# Substitutions in a nanobody against an IstB-like ATP binding protein

Target, an IstB-like ATP binding protein from Actinomycetes (possibly a single domain of it): MPNGKTFGSWKSELSSIPQATQNALGTLEWVSRRENCVISGPSGTGKRHFIEALCHQAIDADLRVSWFTLETLAATFGRAHVDGSVAWTIAKICRSDIIVVDDIGLLPVGHETAEAFYRLVDAAYERRSLAVTSNIHPSGFDTIMPKTMATATVDRLMRHAHMVETSG

Starting design, a 120-residue nanobody (VHH): QVQLVETGGGLVQAGGSLRLSCAASGNIFFINTMGWFRQAPGKQRELVAAIAIIGKTKYADSVKGRFTISRDNTKGSVYLQMNSLKPEDTAVYYCAAGPFGLRRRNFEYWGRGTQVTVSS

Computed backbone of the complex, before any changes:
Amino acid sequence: MPNGKTFGSWKSELSSIPQATQNALGTLEWVSRRENCVISGPSGTGKRHFIEALCHQAIDADLRVSWFTLETLAATFGRAHVDGSVAWTIAKICRSDIIVVDDIGLLPVGHETAEAFYRLVDAAYERRSLAVTSNIHPSGFDTIMPKTMATATVDRLMRHAHMVETSG
Amino acid sequence: QVQLVETGGGLVQAGGSLRLSCAASGNIFFINTMGWFRQAPGKQRELVAAIAIIGKTKYADSVKGRFTISRDNTKGSVYLQMNSLKPEDTAVYYCAAGPFGLRRRNFEYWGRGTQVTVSS
């Protein structure tokens, strides 16, 4: 969950993210081009702080921001599946300018969670920007979800993405 | 579907304090913005305070320094601490929530409201 981090509290010189990358992503031009931002690296390397800071700037620019983890995304789609409202739920999320999926974890996820993530990535592809934080590189997503879904998800997610790796 | 239930309203003397609480139920993980609006008799409903899921806040000028908004993202709850209350703060206070940013147009779900009355 977000905890209120901004660029005002961001220490760019202590980050492993190159300064030019920080500056480019901070312009939010990638959002207007419907590109994605994918940040991977170990826990505690500033991934969430950086994405929160970008979202603060996005809200200041009157952009629409939605925030999910894989768990809350799965819960959202699980309710929508029971209600028969999955398409409506996807359409509503895709009214956002930036959709955050935070905390893609080290643990395998169930089929329904993997499907929810895939469906969101597919729906947003070339239409909206995703901002994703992950403890593992996207090439390793097949270790936490079924391989066919992992491959399809990564293909769409990374096609128009700014890939950022952090280190401690 | 999201339902919002306010608690904590009541009668208080000028200079006093109240704490409003609002609990969201239903598909609460879709909620990215929560806030409080108020409506006095014969007046338009106005924003009091709003808070985004990332912690960014917005306050009406009339309540800055006296009111504090906070939220618990895991519970889907929002709170309004109201200090140094004035008779002009008397209104029905509505909890509101939405999927996006802090502007009024982004609030899609509304509670029934709770009465706050500040006596002189």
């Amino acid at each position: 969950m977000p905890n209120g981090k901004t660029f005002g509290s961001w220490k760019s010189e202590l980050s492993s993210i190159p300064q030019a990358t920080q500056n480019a992503l901070g312009t939010l031009e990638w959002v207007s081009r419907r590109e994605n931002c994918v940040i991977s690296g170990p826990s505690g390397t500033g991934k969430r702080h950086f994405i929160e800071a970008l979202c603060h700037q996005a809200i200041d620019a009157d952009l629409r921001v939605s925030w999910f983890t894989l768990e809350t995304l799965a819960a959202t789609f699980g309710r929508a599946h029971v209600d028969g409202s999955v398409a409506w739920t996807i359409a509503k999320i895709c009214r956002s300018d930036i959709i955050v999926v935070d905390d893609i974890g080290l643990l395998p996820v169930g089929h329904e969670t993997a499907e929810a993530f895939y469906r969101l990535v597919d729906a947003a592809y070339e239409r909206r920007s995703l901002a994703v934080t992950s403890n593992i590189h996207p090439s390793g997503f097949d270790t936490i979800m079924p391989k066919t879904m992992a491959t399809a998800t990564v293909d769409r997610l990374m096609r128009h993405a700014h890939m950022v790796e952090t280190s401690g | 579907q999201v339902q919002l239930v306010e608690t904590g309203g009541g009668l208080v003397q000028a200079g006093g304090s109240l704490r409003l609480s609002c609990a969201a139920s239903g598909n609460i993980f879709f909620i990215n913005t929560m806030g409080w609006f108020r409506q006095a008799p014969g007046k338009q409903r106005e924003l009091v305070a709003a808070i985004a899921i990332i912690g960014k806040t917005k306050y009406a000028d009339s309540v800055k320094g006296r009111f504090t908004i906070s939220r618990d993202n895991t519970k889907g709850s929002v709170y309004l601490q109201m200090n140094s209350l004035k008779p002009e703060d008397t209104a029905v206070y509505y909890c509101a929530a939405g999927p996006f940013g802090l502007r009024r147009r982004n609030f899609e779900y509304w509670g029934r409201g709770t009465q706050v009355t500040v006596s002189s």

The site centered on a target strand, V65 to F68. On one side lay a helix carrying H56, I59 and D60, followed by a loop with D62 and R64. On the other lay helical residues including T72, A75, K92 and R95.

All structures and binding effects here came from a prediction model, not from measurement. Numbering is sequential along each chain, and substitutions are always in the binder. Each variant was built on, and compared with, the best design so far, called the working design.

## I to T at position 54, F to H at position 100

In CDR2, binder I54 lay against target P2, C55, H56, I59 and W67, while F100 in CDR3 touched target R64, R95 and S96. With both replaced, the variant ranked lower and was dropped. It had no reliable bound pose. Both substitutions made a hydrophobic contact more polar, but their effects could not be separated.

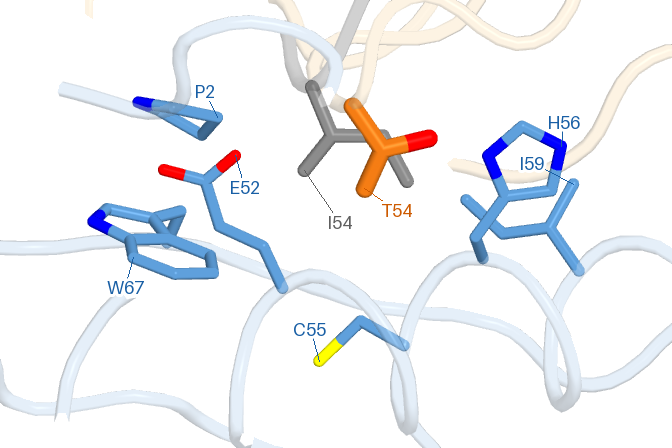
I to T at position 54, with the old side chain in gray, the new one in orange, and target residues including H56, I59 and W67 in blue. Each close-up shows one of several predicted models, with close polar atoms joined by dashes; the text follows the consensus of the predictions, so the two can differ.

## G to D at position 26, A to P at position 52

Binder G26 in CDR1 only grazed target R79, as A52 in CDR2 did target I59. The pair was expected to hurt badly and was discarded. No convincing complex emerged. Losing a glycine or adding a proline restricts the backbone, so either might have distorted its loop.

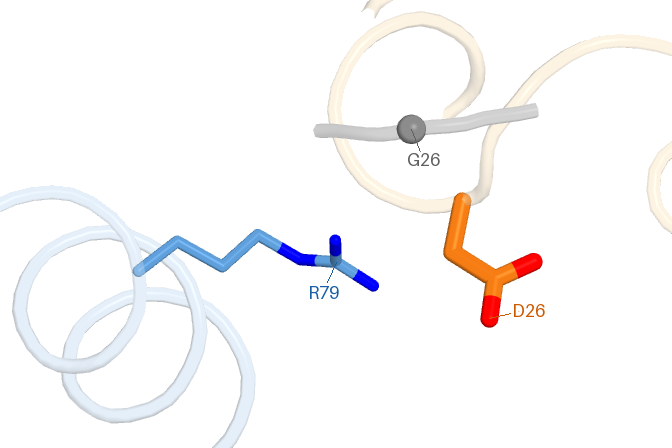
G to D at position 26 near target R79, with the variant laid onto the earlier design's pose.

## F to Y at position 100

Binder F100 rested on target R64, R95 and S96. The tyrosine variant was expected to be a stronger binder and became the working design. Y100 kept those neighbors and added hydrogen bonds to the backbone of target K92 and, through its own backbone, to V65. Elsewhere, binder N106 gained a hydrogen bond to target R64, while CDR2 lost contact with P2 and G4. The hydroxyl may have suited this polar edge, though the wider adjustment could have mattered as much.

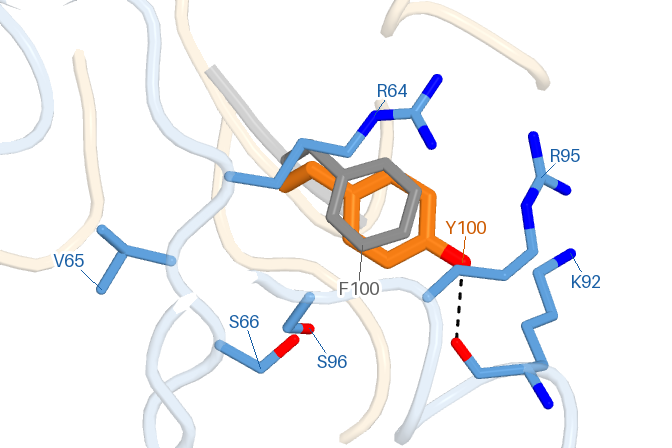
F to Y at position 100, with target R64, V65, K92, R95 and S96.

## F to G at position 29

The ring of binder F29 in CDR1 sat on target T72 and A75. Removing it left the ranking about level, and F29 stayed. G29 only brushed target F68 and T76, suggesting that the ring's peripheral contact contributed little.

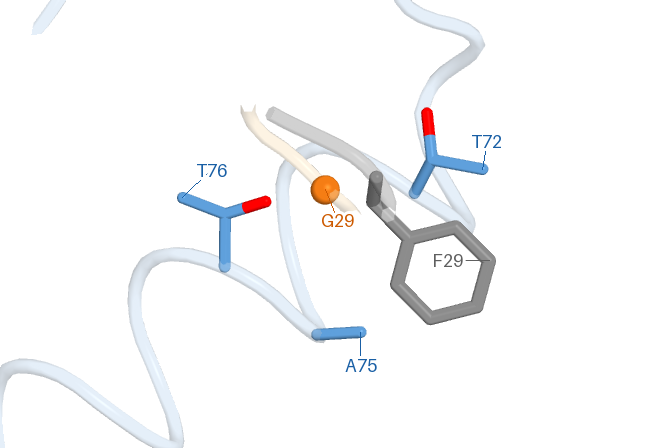
F to G at position 29, beside target T72, A75 and T76.

## E to D at position 108

Binder E108 in CDR3 formed a salt bridge with target K92. Shortening it was predicted to destabilize the complex, so glutamate was retained. D108 still made the bridge, but binder Y100 lost its backbone hydrogen bond to target V65. The shorter acid may have reached its partner only by pulling the loop out of place.

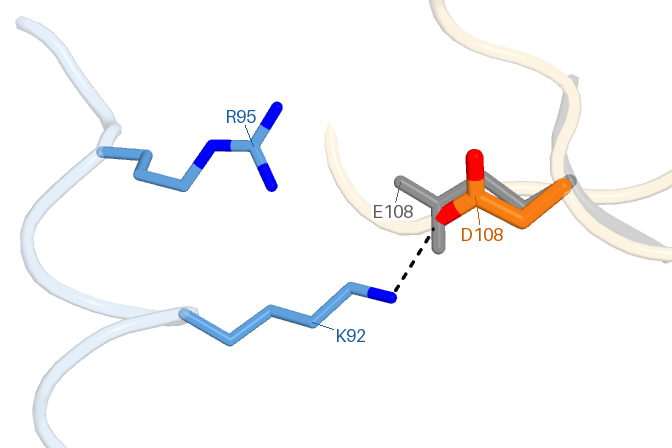
E to D at position 108, with target K92 and R95.

## R to Y at position 103

Binder R103 in CDR3 leaned on target D62 and formed a salt bridge with it. The tyrosine variant ranked much lower and was set aside. It could not be placed on the target with confidence. A neutral ring was probably a poor replacement for a flexible, positive side chain beside this acidic spot.

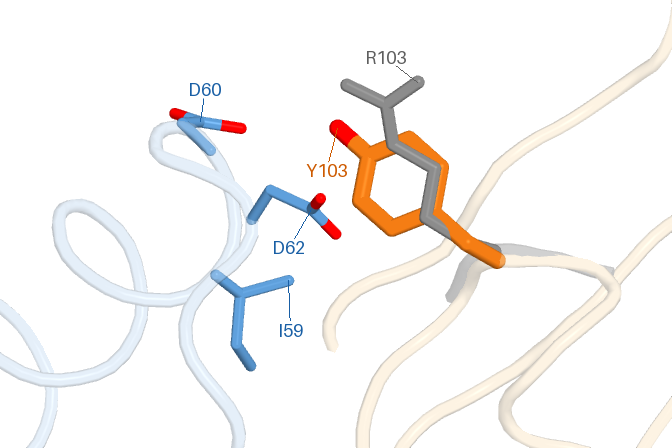
R to Y at position 103, near target I59, D60 and D62.

## I to T at position 54

In the working design, binder I54 contacted target C55, H56, I59 and W67. With threonine as the only substitution, the variant was expected to be a much weaker binder and was not kept. T54 made hydrogen bonds to target H56 and G4 and touched P2 and W67, but lost C55 and I59. The added polar contacts apparently could not make up for a smaller hydrophobic surface.

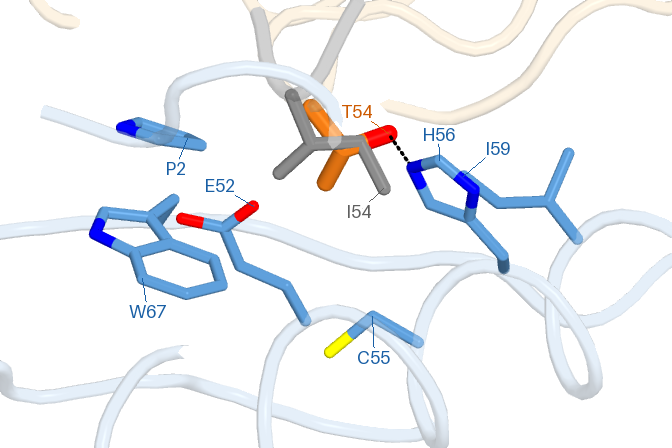
I to T at position 54, among target P2, E52, C55, H56, I59 and W67.

## A to F at position 52, N to D at position 106

Binder A52 scarcely reached target I59, and N106 in CDR3 was hydrogen bonded to target R64. Together the substitutions were predicted to stabilize the complex, and both entered the working design. F52 settled against target I59 and V65, and D106 formed a salt bridge with R64. A few contacts were lost, including the backbone bond from binder Y100 to target V65. Filling hydrophobic space and pairing charges were both plausible gains, but neither was tested alone.

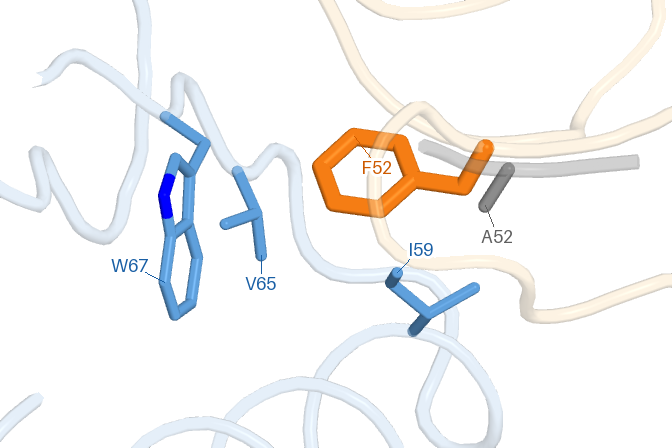
A to F at position 52, with target I59, V65 and W67.

## G to K at position 101

Binder G101 in CDR3 made only light contact with target L63, R64 and V65. Lysine was expected to hurt substantially, and glycine remained. K101 formed a salt bridge with target D62 but also brought its positive charge close to R64. Binder L102 and R103 lost their packing on target I59 and D62, respectively. Repulsion and a disturbed loop likely outweighed the new bridge.

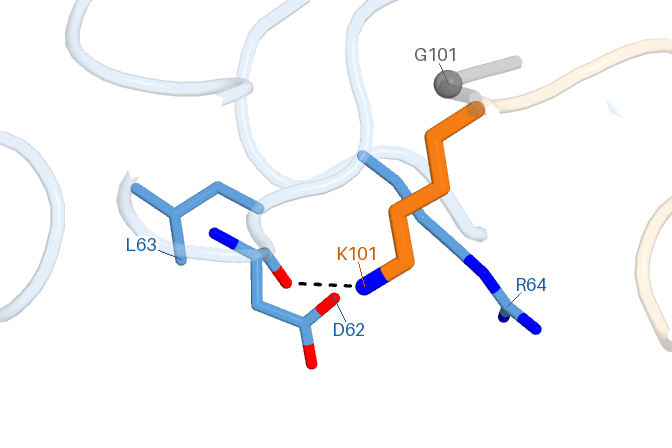
G to K at position 101, next to target D62, L63 and R64.

## Y to A at position 100

Binder Y100 lay on target R64, R95 and S96 and was hydrogen bonded to the K92 backbone. The alanine variant was expected to bind about equally well, and the working design kept tyrosine. A100 touched target R64 and V65, while binder E108 gained a salt bridge with target R95, which may have compensated. Despite the earlier gain from tyrosine, neither ring nor hydroxyl appeared essential in this background.

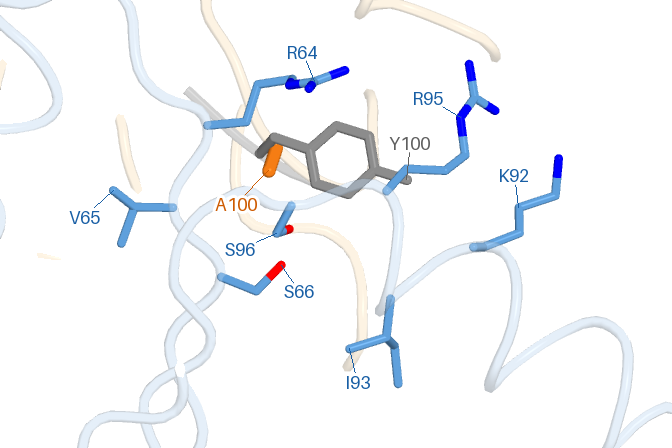
Y to A at position 100, with target residues including R64, V65, K92 and R95.

## N to R at position 32, Y to R at position 100

Binder N32 in CDR1 touched target S66 and was hydrogen bonded to the W67 backbone, while Y100 lay among target R64, R95 and S96. The double arginine variant ranked far lower and was abandoned. No dependable pose was found. Crowding at the strand or repulsion from the target's arginines could each have been responsible.

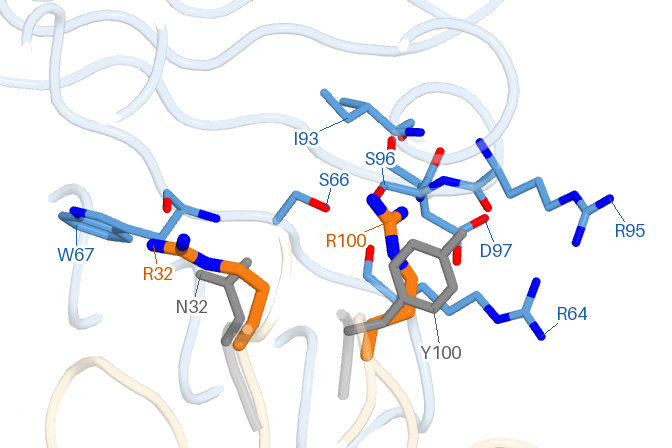
Y to R at position 100 and N to R at position 32, laid onto the earlier design's pose near target R64, S66, W67 and R95.

## F to L at position 29

Binder F29 still covered target T72 and A75. Leucine was expected neither to help nor to hurt appreciably and was not adopted. L29 shifted onto target A75 and T76. Like the glycine result, this pointed to a tolerant position.

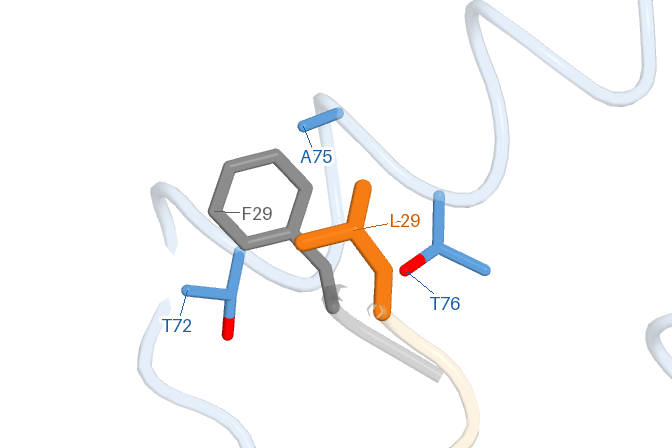
F to L at position 29, beside target T72, A75 and T76.

## I to S at position 54, G to L at position 55

Binder I54 now contacted target E52 and W67, while G55 had no consistent partner. The pair was predicted to destabilize the complex severely and was rejected. The binding pose became uncertain. A small polar residue at 54 echoed the threonine result, although replacing G55 might also have strained the CDR2 turn.

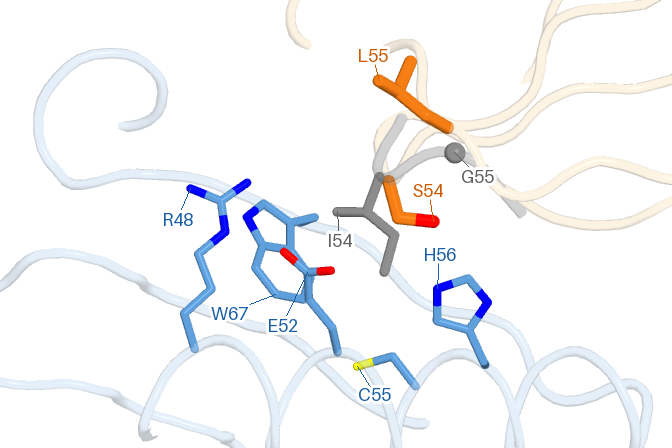
I to S at position 54 and G to L at position 55, laid onto the earlier design's pose near target E52, C55, H56 and W67.

## N to Y at position 32

Binder N32 sat against target S66, hydrogen bonded to the W67 backbone. Tyrosine here was expected to give a far weaker binder, so asparagine stayed. The variant lacked a credible pose. As with arginine, the side chain was probably too large to fit against the strand and preserve that bond.

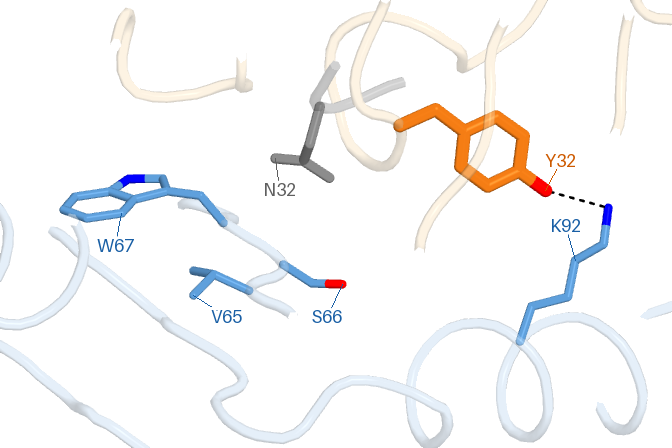
N to Y at position 32, with target V65, S66, W67 and K92.

## R to G at position 104

Binder R104 in CDR3 had no lasting contact with the target. The glycine variant ranked higher and became the working design. G104 made no steady contact either, although binder N32 gained packing on target W67. The contacts did not clearly explain the gain, which might have come from a freer loop or reduced positive charge.

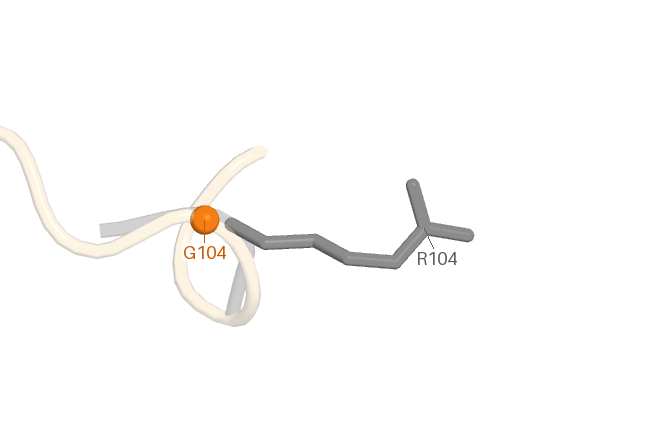
R to G at position 104, with no target residue close enough to be drawn.

## T to S at position 33, L to F at position 102

Binder T33 in CDR1 had no stable target contact, and L102 in CDR3 rested on target I59. The combination was expected to help and was carried forward. S33 remained out of contact, and F102 stayed on target I59. Binder I54 regained target H56, while binder G101 lost a backbone hydrogen bond to target V65. The larger ring may have covered I59 better, but an indirect effect of serine could not be excluded.

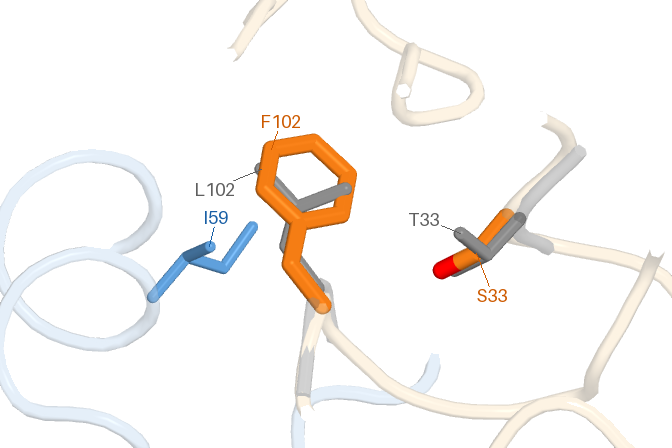
L to F at position 102 and T to S at position 33, with target I59.

## The final design and what the target favors

This last working design was the best overall, ranking far higher than the start with a confidently predicted interface. It differed from the start by carrying S33, F52, Y100, F102, G104 and D106.

Final sequence: QVQLVETGGGLVQAGGSLRLSCAASGNIFFINSMGWFRQAPGKQRELVAAIFIIGKTKYADSVKGRFTISRDNTKGSVYLQMNSLKPEDTAVYYCAAGPYGFRGRDFEYWGRGTQVTVSS

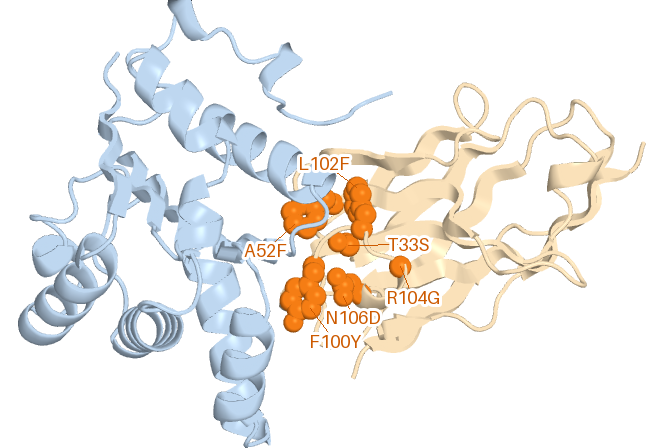
The whole final complex, with the target in pale blue, the binder in pale orange, and side chains that differ from the start as orange spheres.

The predictions favored hydrophobic cover for the target surface around H56, I59, V65 and W67. Binder I54 was central to this, joined by F52 and F102, though both rings arrived with other substitutions. Against the target strand, they favored compact N32 bonded to the W67 backbone.

Around this core, the preferred designs matched charges: binder R103 beside target D62, binder D106 against target R64, and binder E108, rather than the shorter aspartate, against target K92. Glycine was preferred to the basic residues tried at binder positions 101 and 104. Position 29 was tolerant, and position 100 accepted tyrosine or alanine.

The predictions argued against small polar residues at binder position 54, bulky ones at 32, an uncharged ring at 103, and added positive charge close to target R64.